# A nanobody against a GNAT acetyltransferase

The binder covers a surface of helices and neighbouring strands in the C-terminal part of its target, a GNAT family acetyltransferase from Rhodobacterales. Exposed hydrophobic side chains lie there among several positive charges. All structures and binding outcomes here come from computation, and none was measured.

Target sequence: MTVLTHIPVTPRGYEQAFFTSATLPVLTTERLSVRAPNLDDFEVYASIACSERGKHLGGPKTRAEAWADYAQMCATWVLRGHGIWTVTSDSVPIGFVRIGTEPGDEAHELGFMFTEAGEGHGYAHEASQAALLHARDTLHLPELVSYIHASNTRAIALAERLGAKHRGTLNGNRTYRYWGPRG

Starting nanobody: QVQLQESGGGLVQAGESLRLSCAASGGTSSLGYMGWFRQAPGKEREFVASIDLNNGEPYAMDFVKGRFTISRDNSKNTLYLQMNSLKPEDTAVYYCAADRSLDILTDANEYDYWGQGTQVTVSS

Folding the sequences together gives this model.
């Protein structure tokens, strides 16, 4: 049984959150909308992070840990100009992509996580490709990687299909590089 | 699934020009880069030039800079290499290559897709 832990957003708070979210980039693909995160999307995020599917994300996490992660990835839009997006198919949230960093990282990281319903349709590749192009062509990031544990064969396969090349290890994870510093 | 087909090779005199073409088909929307390598007899494949398929930016080795121009016709999925002021040392089999990476790759071993090659011979 999931216990709701958030008091309702106030009408004025909602207005501010709405206007703030409207400033964030929205990426449109053939089948998907890659849009600003919202509070309700946390339930979808938690459904992944707190379950067996979240084992490669440092989990399964408690709900409180998932909230802390989600909240900081939303906050980096303000602090860094990039963060987490909610991926939707026909307005239904099916997963997330993010551009960010963690303490100890040497480059910006592409992350991706999808619900079971979002698997098997090529959605992760489609959404992640849009995020890659945004990171390179709009944000002009000098490098983008994914740090992936060797046992996470699904994430490795996705990174390789997105064109990443294996470039060593960092803190026990493989570094899969999408591009590096340009001269 | 990606297939690359070169054409335009041949025999030319030093100082002349030649234009190579590479037609790409099958699954090309996933590609990040296309480019050209060359292999002279007894030598390893050598990177010549590449082009970013998303923003059109070229990258070329210094030994061909100013003489060779890489370009692409997006409507035809065709890559070109315009080779001007050809020299006998440009004699090689020229290969079209492609990869899904968004990185500039100059190591032939890191390209997943290859054409069959086209011979360019420059006589003095």
């Amino acid at each position: 049984m999931t216990v709701l832990t958030h008091i309702p957003v106030t009408p004025r708070g909602y207005e501010q959150a709405f206007f703030t979210s409207a400033t964030l980039p929205v990426l449109t693909t053939e089948r998907l909308s890659v849009r600003a995160p919202n509070l309700d999307d946390f339930e979808v995020y938690a459904s992944i992070a707190c379950s067996e599917r979240g084992k490669h994300l440092g989990g399964p996490k408690t709900r409180a840990e998932a909230w802390a992660d989600y909240a900081q990835m939303c906050a980096t839009w303000v602090l860094r100009g990039h963060g987490i997006w909610t991926v939707t198919s026909d307005s239904v949230p099916i997963g997330f992509v993010r551009i960010g960093t963690e303490p100890g990282d040497e480059a910006h990281e592409l992350g991706f996580m999808f619900t079971e319903a979002g698997e098997g349709h090529g959605y992760a590749h489609e959404a992640s490709q849009a995020a890659l192009l945004h990171a390179r062509d709009t944000l002009h990031l000098p490098e983008l990687v994914s740090y992936i544990h060797a046992s996470n064969t699904r994430a490795i396969a996705l990174a390789e299909r997105l064109g990443a090349k294996h470039r060593g290890t960092l803190n026990g994870n493989r570094t899969y590089r999408y591009w590096g510093p340009r001269g | 699934q990606v297939q690359l087909q070169e054409s335009g090779g041949g025999l030319v005199q030093a100082g002349e020009s030649l234009r190579l073409s590479c037609a790409a088909s099958g699954g090309t929307s996933s590609l990040g880069y296309m480019g050209w390598f060359r292999q002279a007899p007894g030598k390893e494949r050598e990177f010549v030039a590449s082009i970013d398929l998303n923003n059109g930016e070229p990258y070329a080795m210094d030994f061909v800079k100013g003489r060779f121009t890489i370009s692409r016709d997006n409507s035809k999925n065709t890559l070109y290499l315009q080779m001007n002021s050809l020299k006998p040392e440009d004699t090689a089999v020229y290969y079209c290559a492609a990869d899904r990476s968004l990185d500039i790759l100059t190591d032939a071993n890191e390209y997943d897709y290859w054409g069959q090659g086209t011979q360019v011979t420059v006589s003095s």

Numbering is sequential along each chain, without an antibody scheme. Every residue cited from 125 upward is the target's, and lower numbers are the binder's. Each variant is made from, and compared with, the best design so far.

## The helical face and adjoining strands

Is N54Y+L102I predicted to be a gain, a loss or neutral for binding? A gain. In CDR2, N54 rests against the target's R136, whereas tyrosine lies across Q129 and L133. In CDR3, I102 keeps leucine's contacts with L132, R136 and W179, adding L133 and a backbone hydrogen bond to R136. Better coverage of this hydrophobic patch may outweigh D103 losing its salt bridge to R177 and hydrogen bonds to Y178 and G180. Both replacements carry forward.

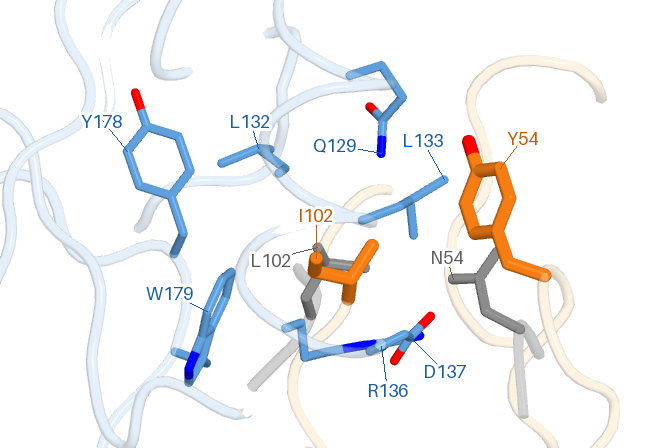
L102I and N54Y near L132, L133, R136 and W179, with old side chains gray, new ones orange and target residues blue. Only one of the repeated predictions is pictured each time, with dashes for its possible hydrogen bonds; a bond that most other predictions lack is treated as absent in the text.

Would D99W+L105R be expected to lose grip on the target? Yes, its predicted grip loosens greatly, and it cannot be placed reliably. In CDR3, D99 forms a salt bridge with the target's K165, which L105 grazes. Removing the acid and adding a positive charge nearby could both disfavor that lysine.

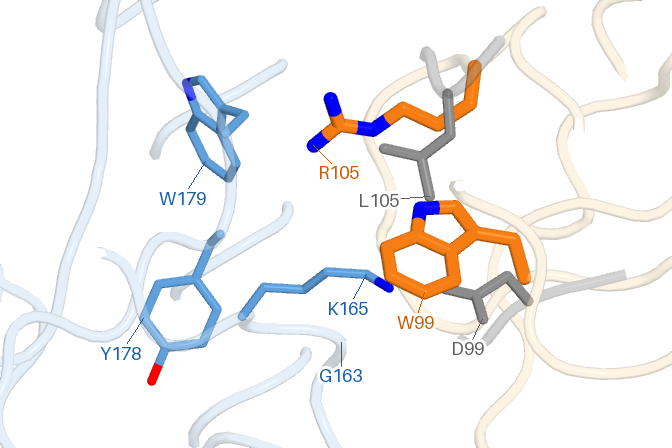
D99W and L105R with the target's G163, K165, Y178 and W179.

Does Y54R+D103W bind more tightly or more loosely in the model? Far more loosely, with no dependable binding position. The variant gives up the tyrosine on Q129 and L133 and enlarges the CDR3 residue lying against W179. Arginine may suit this already positive surface poorly, and tryptophan may be too bulky.

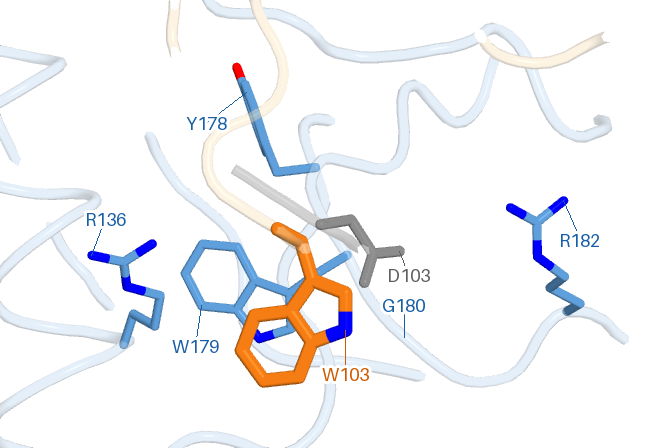
D103W with the target's R136, Y178, W179 and R182.

How does Y33F+Y54D rate for predicted binding? As a large loss, with its placement uncertain. Y33 in CDR1 only brushes R136, and phenylalanine simply removes its hydroxyl. Aspartate at 54 puts a short, charged group where a ring covers L133, which seems the likelier cause, although neither replacement is tested alone.

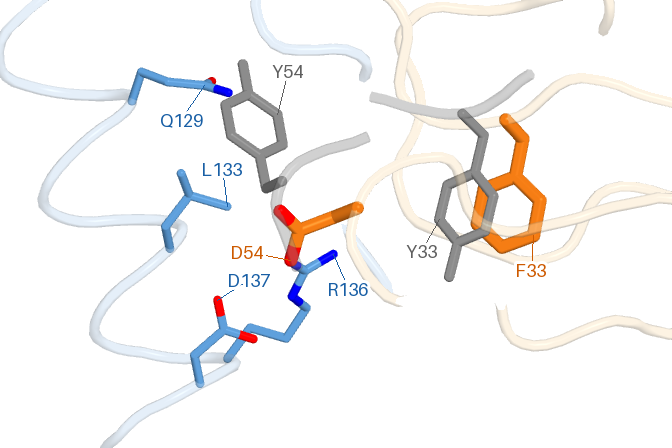
Y54D and Y33F with the target's Q129, L133, R136 and D137.

Would D99Y+I104L loosen the modelled grip? Yes, considerably. The salt bridge from D99 to K165 and the backbone hydrogen bond from I104 to R182 disappear, and neither new CDR3 residue keeps a stable contact. E110 also loses its backbone hydrogen bond to K165. A new contact between S101 and G163 apparently cannot compensate.

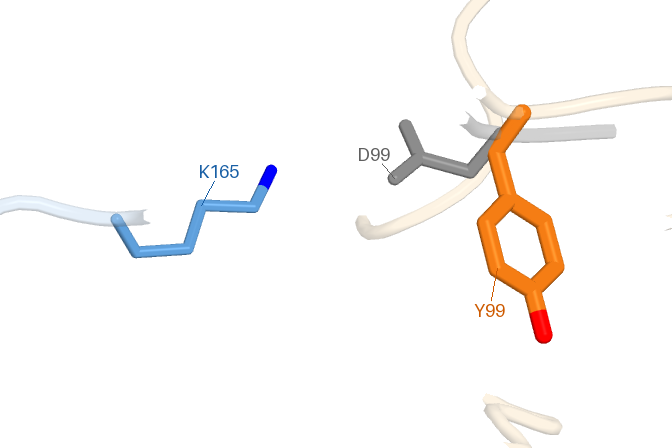
D99Y beside the target's K165.

Is Y54L+I102V predicted to bind more tightly or more loosely? Much more loosely. Leucine at 54 still touches L133 but no longer Q129. Valine keeps the same partners as I102, including the backbone hydrogen bond. Both side chains are smaller, so they may cover the patch less fully despite remaining hydrophobic.

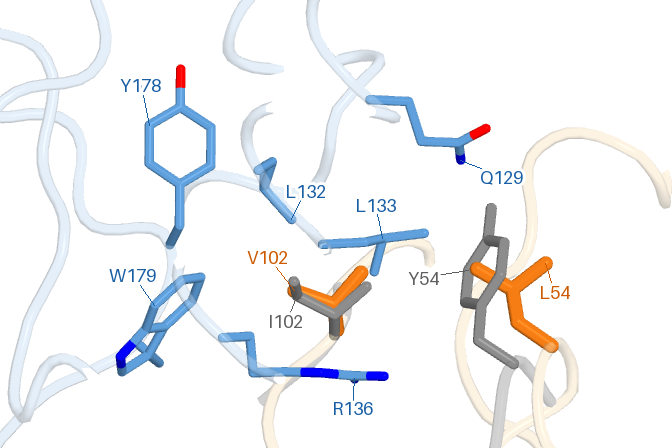
I102V and Y54L with the target's Q129, L132, L133, R136 and W179.

## Around R161, G163 and K165

Gain, loss or neutral: what is predicted for S30D+S101T? A gain. S30 in CDR1 merely skims H125, while aspartate lies against R161 and forms a salt bridge with it. Threonine in CDR3 keeps serine's faint contacts with G163, K165 and Y178. The new charge pair is the more visible explanation, though threonine may contribute. Both replacements are kept.

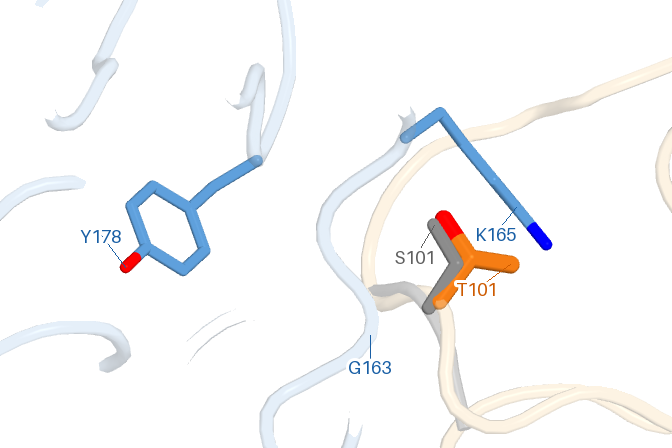
S101T with the target's G163, K165 and Y178.

If T101L+I104V were made, would its predicted grip weaken? Yes, sharply, and no trustworthy arrangement emerges. Leucine adds bulk where T101 lightly meets G163, K165 and Y178, while valine shortens the side chain resting on R182. Crowding at one position or reduced contact at the other could be responsible.

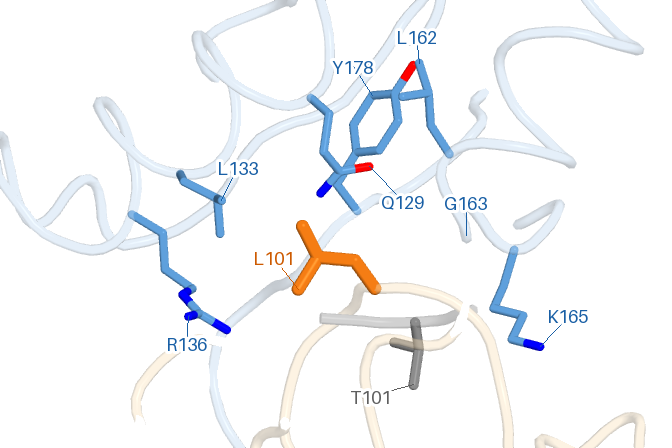
T101L near the target's G163, K165 and Y178, with the variant laid onto the earlier design's pose.

Should Y33R+R100N bind more tightly or more loosely, by prediction? More tightly. In CDR3, R100 lies against the target's R161, positive beside positive. Asparagine keeps the contact without the charge and hydrogen-bonds to R161's backbone. T101 now settles against G163 and hydrogen-bonds to its backbone, although I102 loses its backbone bond to R136. Arginine at 33 trades tyrosine's slight touch on R136 for no lasting contact, so its role is unclear. Both replacements carry forward.

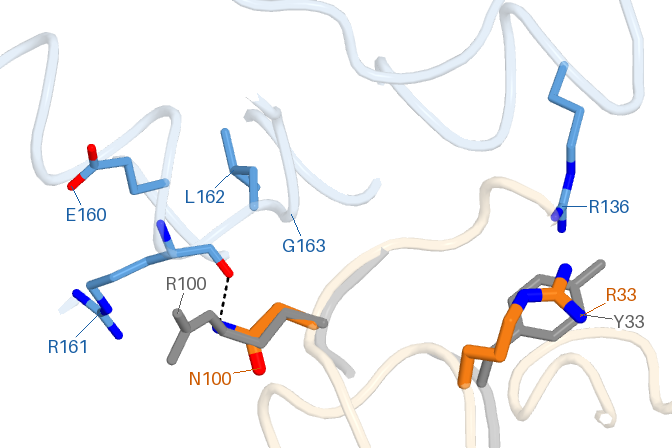
R100N and Y33R with the target's R136, E160, R161 and G163.

Where does D103Y+D112L fall in predicted binding? It is a large loss. Tyrosine touches W179 as D103 does, and leucine grazes K165 as D112 does, but CDR3 sheds negative charge beside a positive surface. T101 loses its hydrogen bond to G163, L105 leaves K165, and R33 comes close to the like-charged R136. These changes may outweigh I102 regaining L133 and its backbone bond to R136.

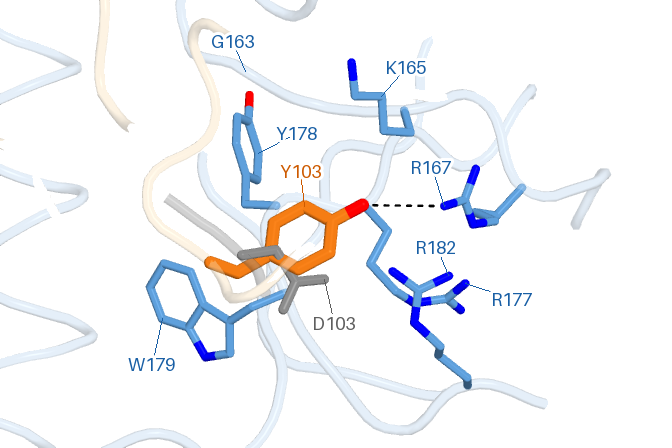
D103Y with the target's K165, R167, R177, W179 and R182.

## The L132–L133 patch and its surroundings

Would N55Q+I102Y be expected to lose its hold? Yes, by a wide margin. N55 in CDR2 scarcely meets R136 and D137, while glutamine hydrogen-bonds to D137. Tyrosine at 102 hydrogen-bonds to Q129 and touches L132 and L133, but gives up isoleucine's contacts with R136 and W179. Y54 also loses Q129. The added hydrogen bonds seem a poor exchange for that fit.

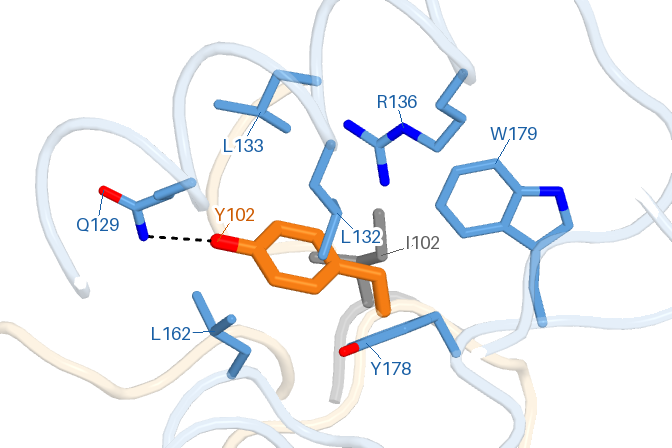
I102Y with the target's Q129, L132, L133, R136 and W179.

Is modelled binding tighter or looser with Y54G+D99F? Far looser, and the binder's position is unresolved. Glycine removes the side chain covering Q129 and L133, while phenylalanine cannot form D99's salt bridge with K165. Either could matter, as the two lie on different parts of the interface.

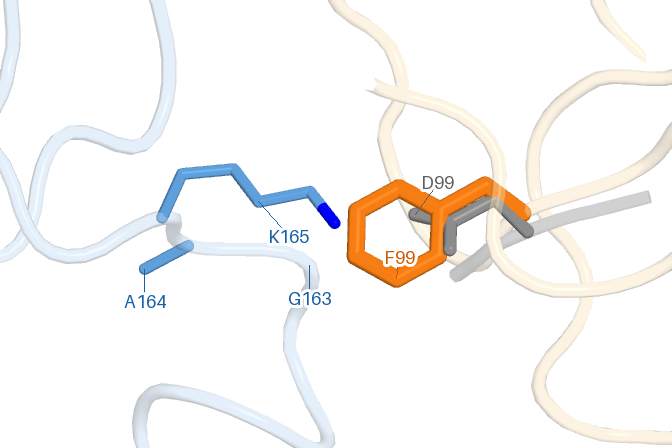
D99F with the target's G163, A164 and K165.

Does Y54V+T101I count as a predicted gain, a loss or neither? A large loss. Valine retains L133 but loses Q129. Isoleucine lacks threonine's hydroxyl and touches K165, abandoning the contact and hydrogen bond with G163, while L105 loses K165. A new hydrogen bond from N100 to E160's backbone and a salt bridge from D112 to K165 appear insufficient to offset this.

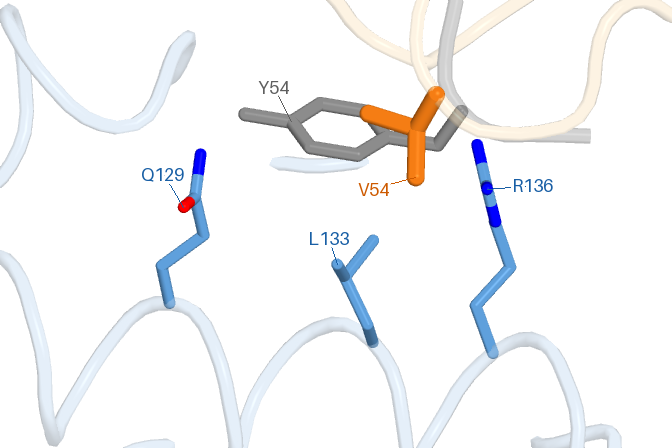
Y54V with the target's Q129, L133 and R136.

Would the computed grip slacken with D30S+I102N? Yes, greatly, leaving no credible placement. Serine removes the salt bridge to R161, and asparagine puts a polar amide where isoleucine nestles among L132, R136 and W179. An earlier design docks with S30, which casts more suspicion on asparagine without isolating it.

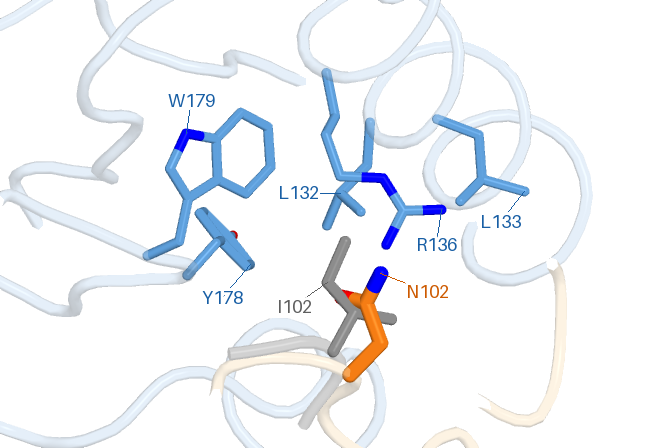
I102N near the target's L132, R136 and W179, with the variant laid onto the earlier design's pose.

Does N100E+I102M bind more tightly or more loosely in the prediction? Much more loosely. Glutamate still touches R161 but loses asparagine's hydrogen bond to its backbone and forms no salt bridge. Methionine keeps isoleucine's partners and adds L133, while Y54 gains a hydrogen bond to Q129. The lost backbone bond or methionine's flexibility may matter, but the contacts do not fully explain so large a drop.

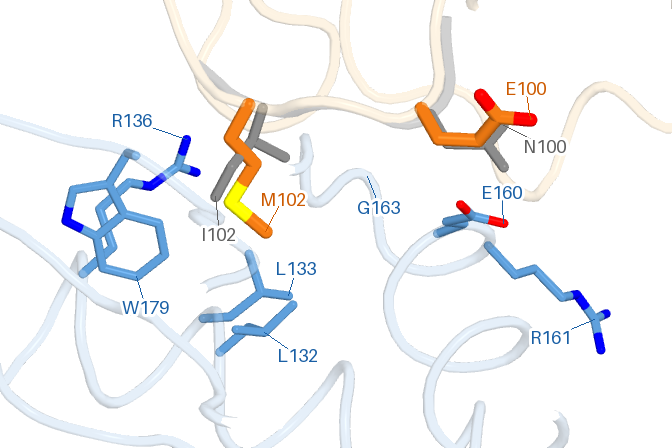
I102M and N100E with the target's L132, R136, R161 and W179.

## The whole interface

The best design overall carries S30D+Y33R+N54Y+R100N+S101T+L102I. It is predicted to bind far better than the starting nanobody, with a confidently modelled interface.

Final sequence: QVQLQESGGGLVQAGESLRLSCAASGGTSDLGRMGWFRQAPGKEREFVASIDLYNGEPYAMDFVKGRFTISRDNSKNTLYLQMNSLKPEDTAVYYCAADNTIDILTDANEYDYWGQGTQVTVSS

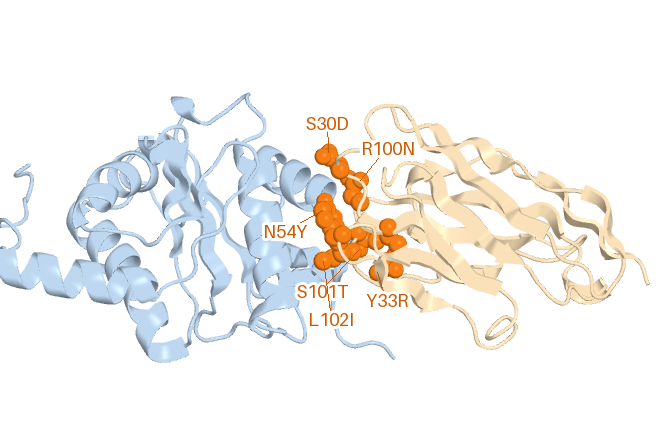
The final complex, with the target pale blue, the binder pale orange and side chains that differ from the start as orange spheres.

## What this target wants from a binder

Because every variant pairs replacements, preferences at single positions are inferences. The predictions favor isoleucine at 102, set among the target's L132, R136 and W179, and tyrosine at 54, spanning Q129 and L133. Around this core they favor acids facing positive residues: D30 with R161, D52 with R136, D99 with K165 and E110 with R167.

They also favor compact polar residues, N100 and T101, that hydrogen-bond to the backbone of R161 and G163. D103 against W179, I104 against R182 and L105 against K165 complete the interface.

The predictions argue against aromatics at 99 or 103, larger hydrophobic residues at 101, and small, aliphatic or charged substitutes for Y54. Every variant that replaces I102 or I104 also fares much worse in the model, even when the substitute is chemically similar or extra hydrogen bonds appear.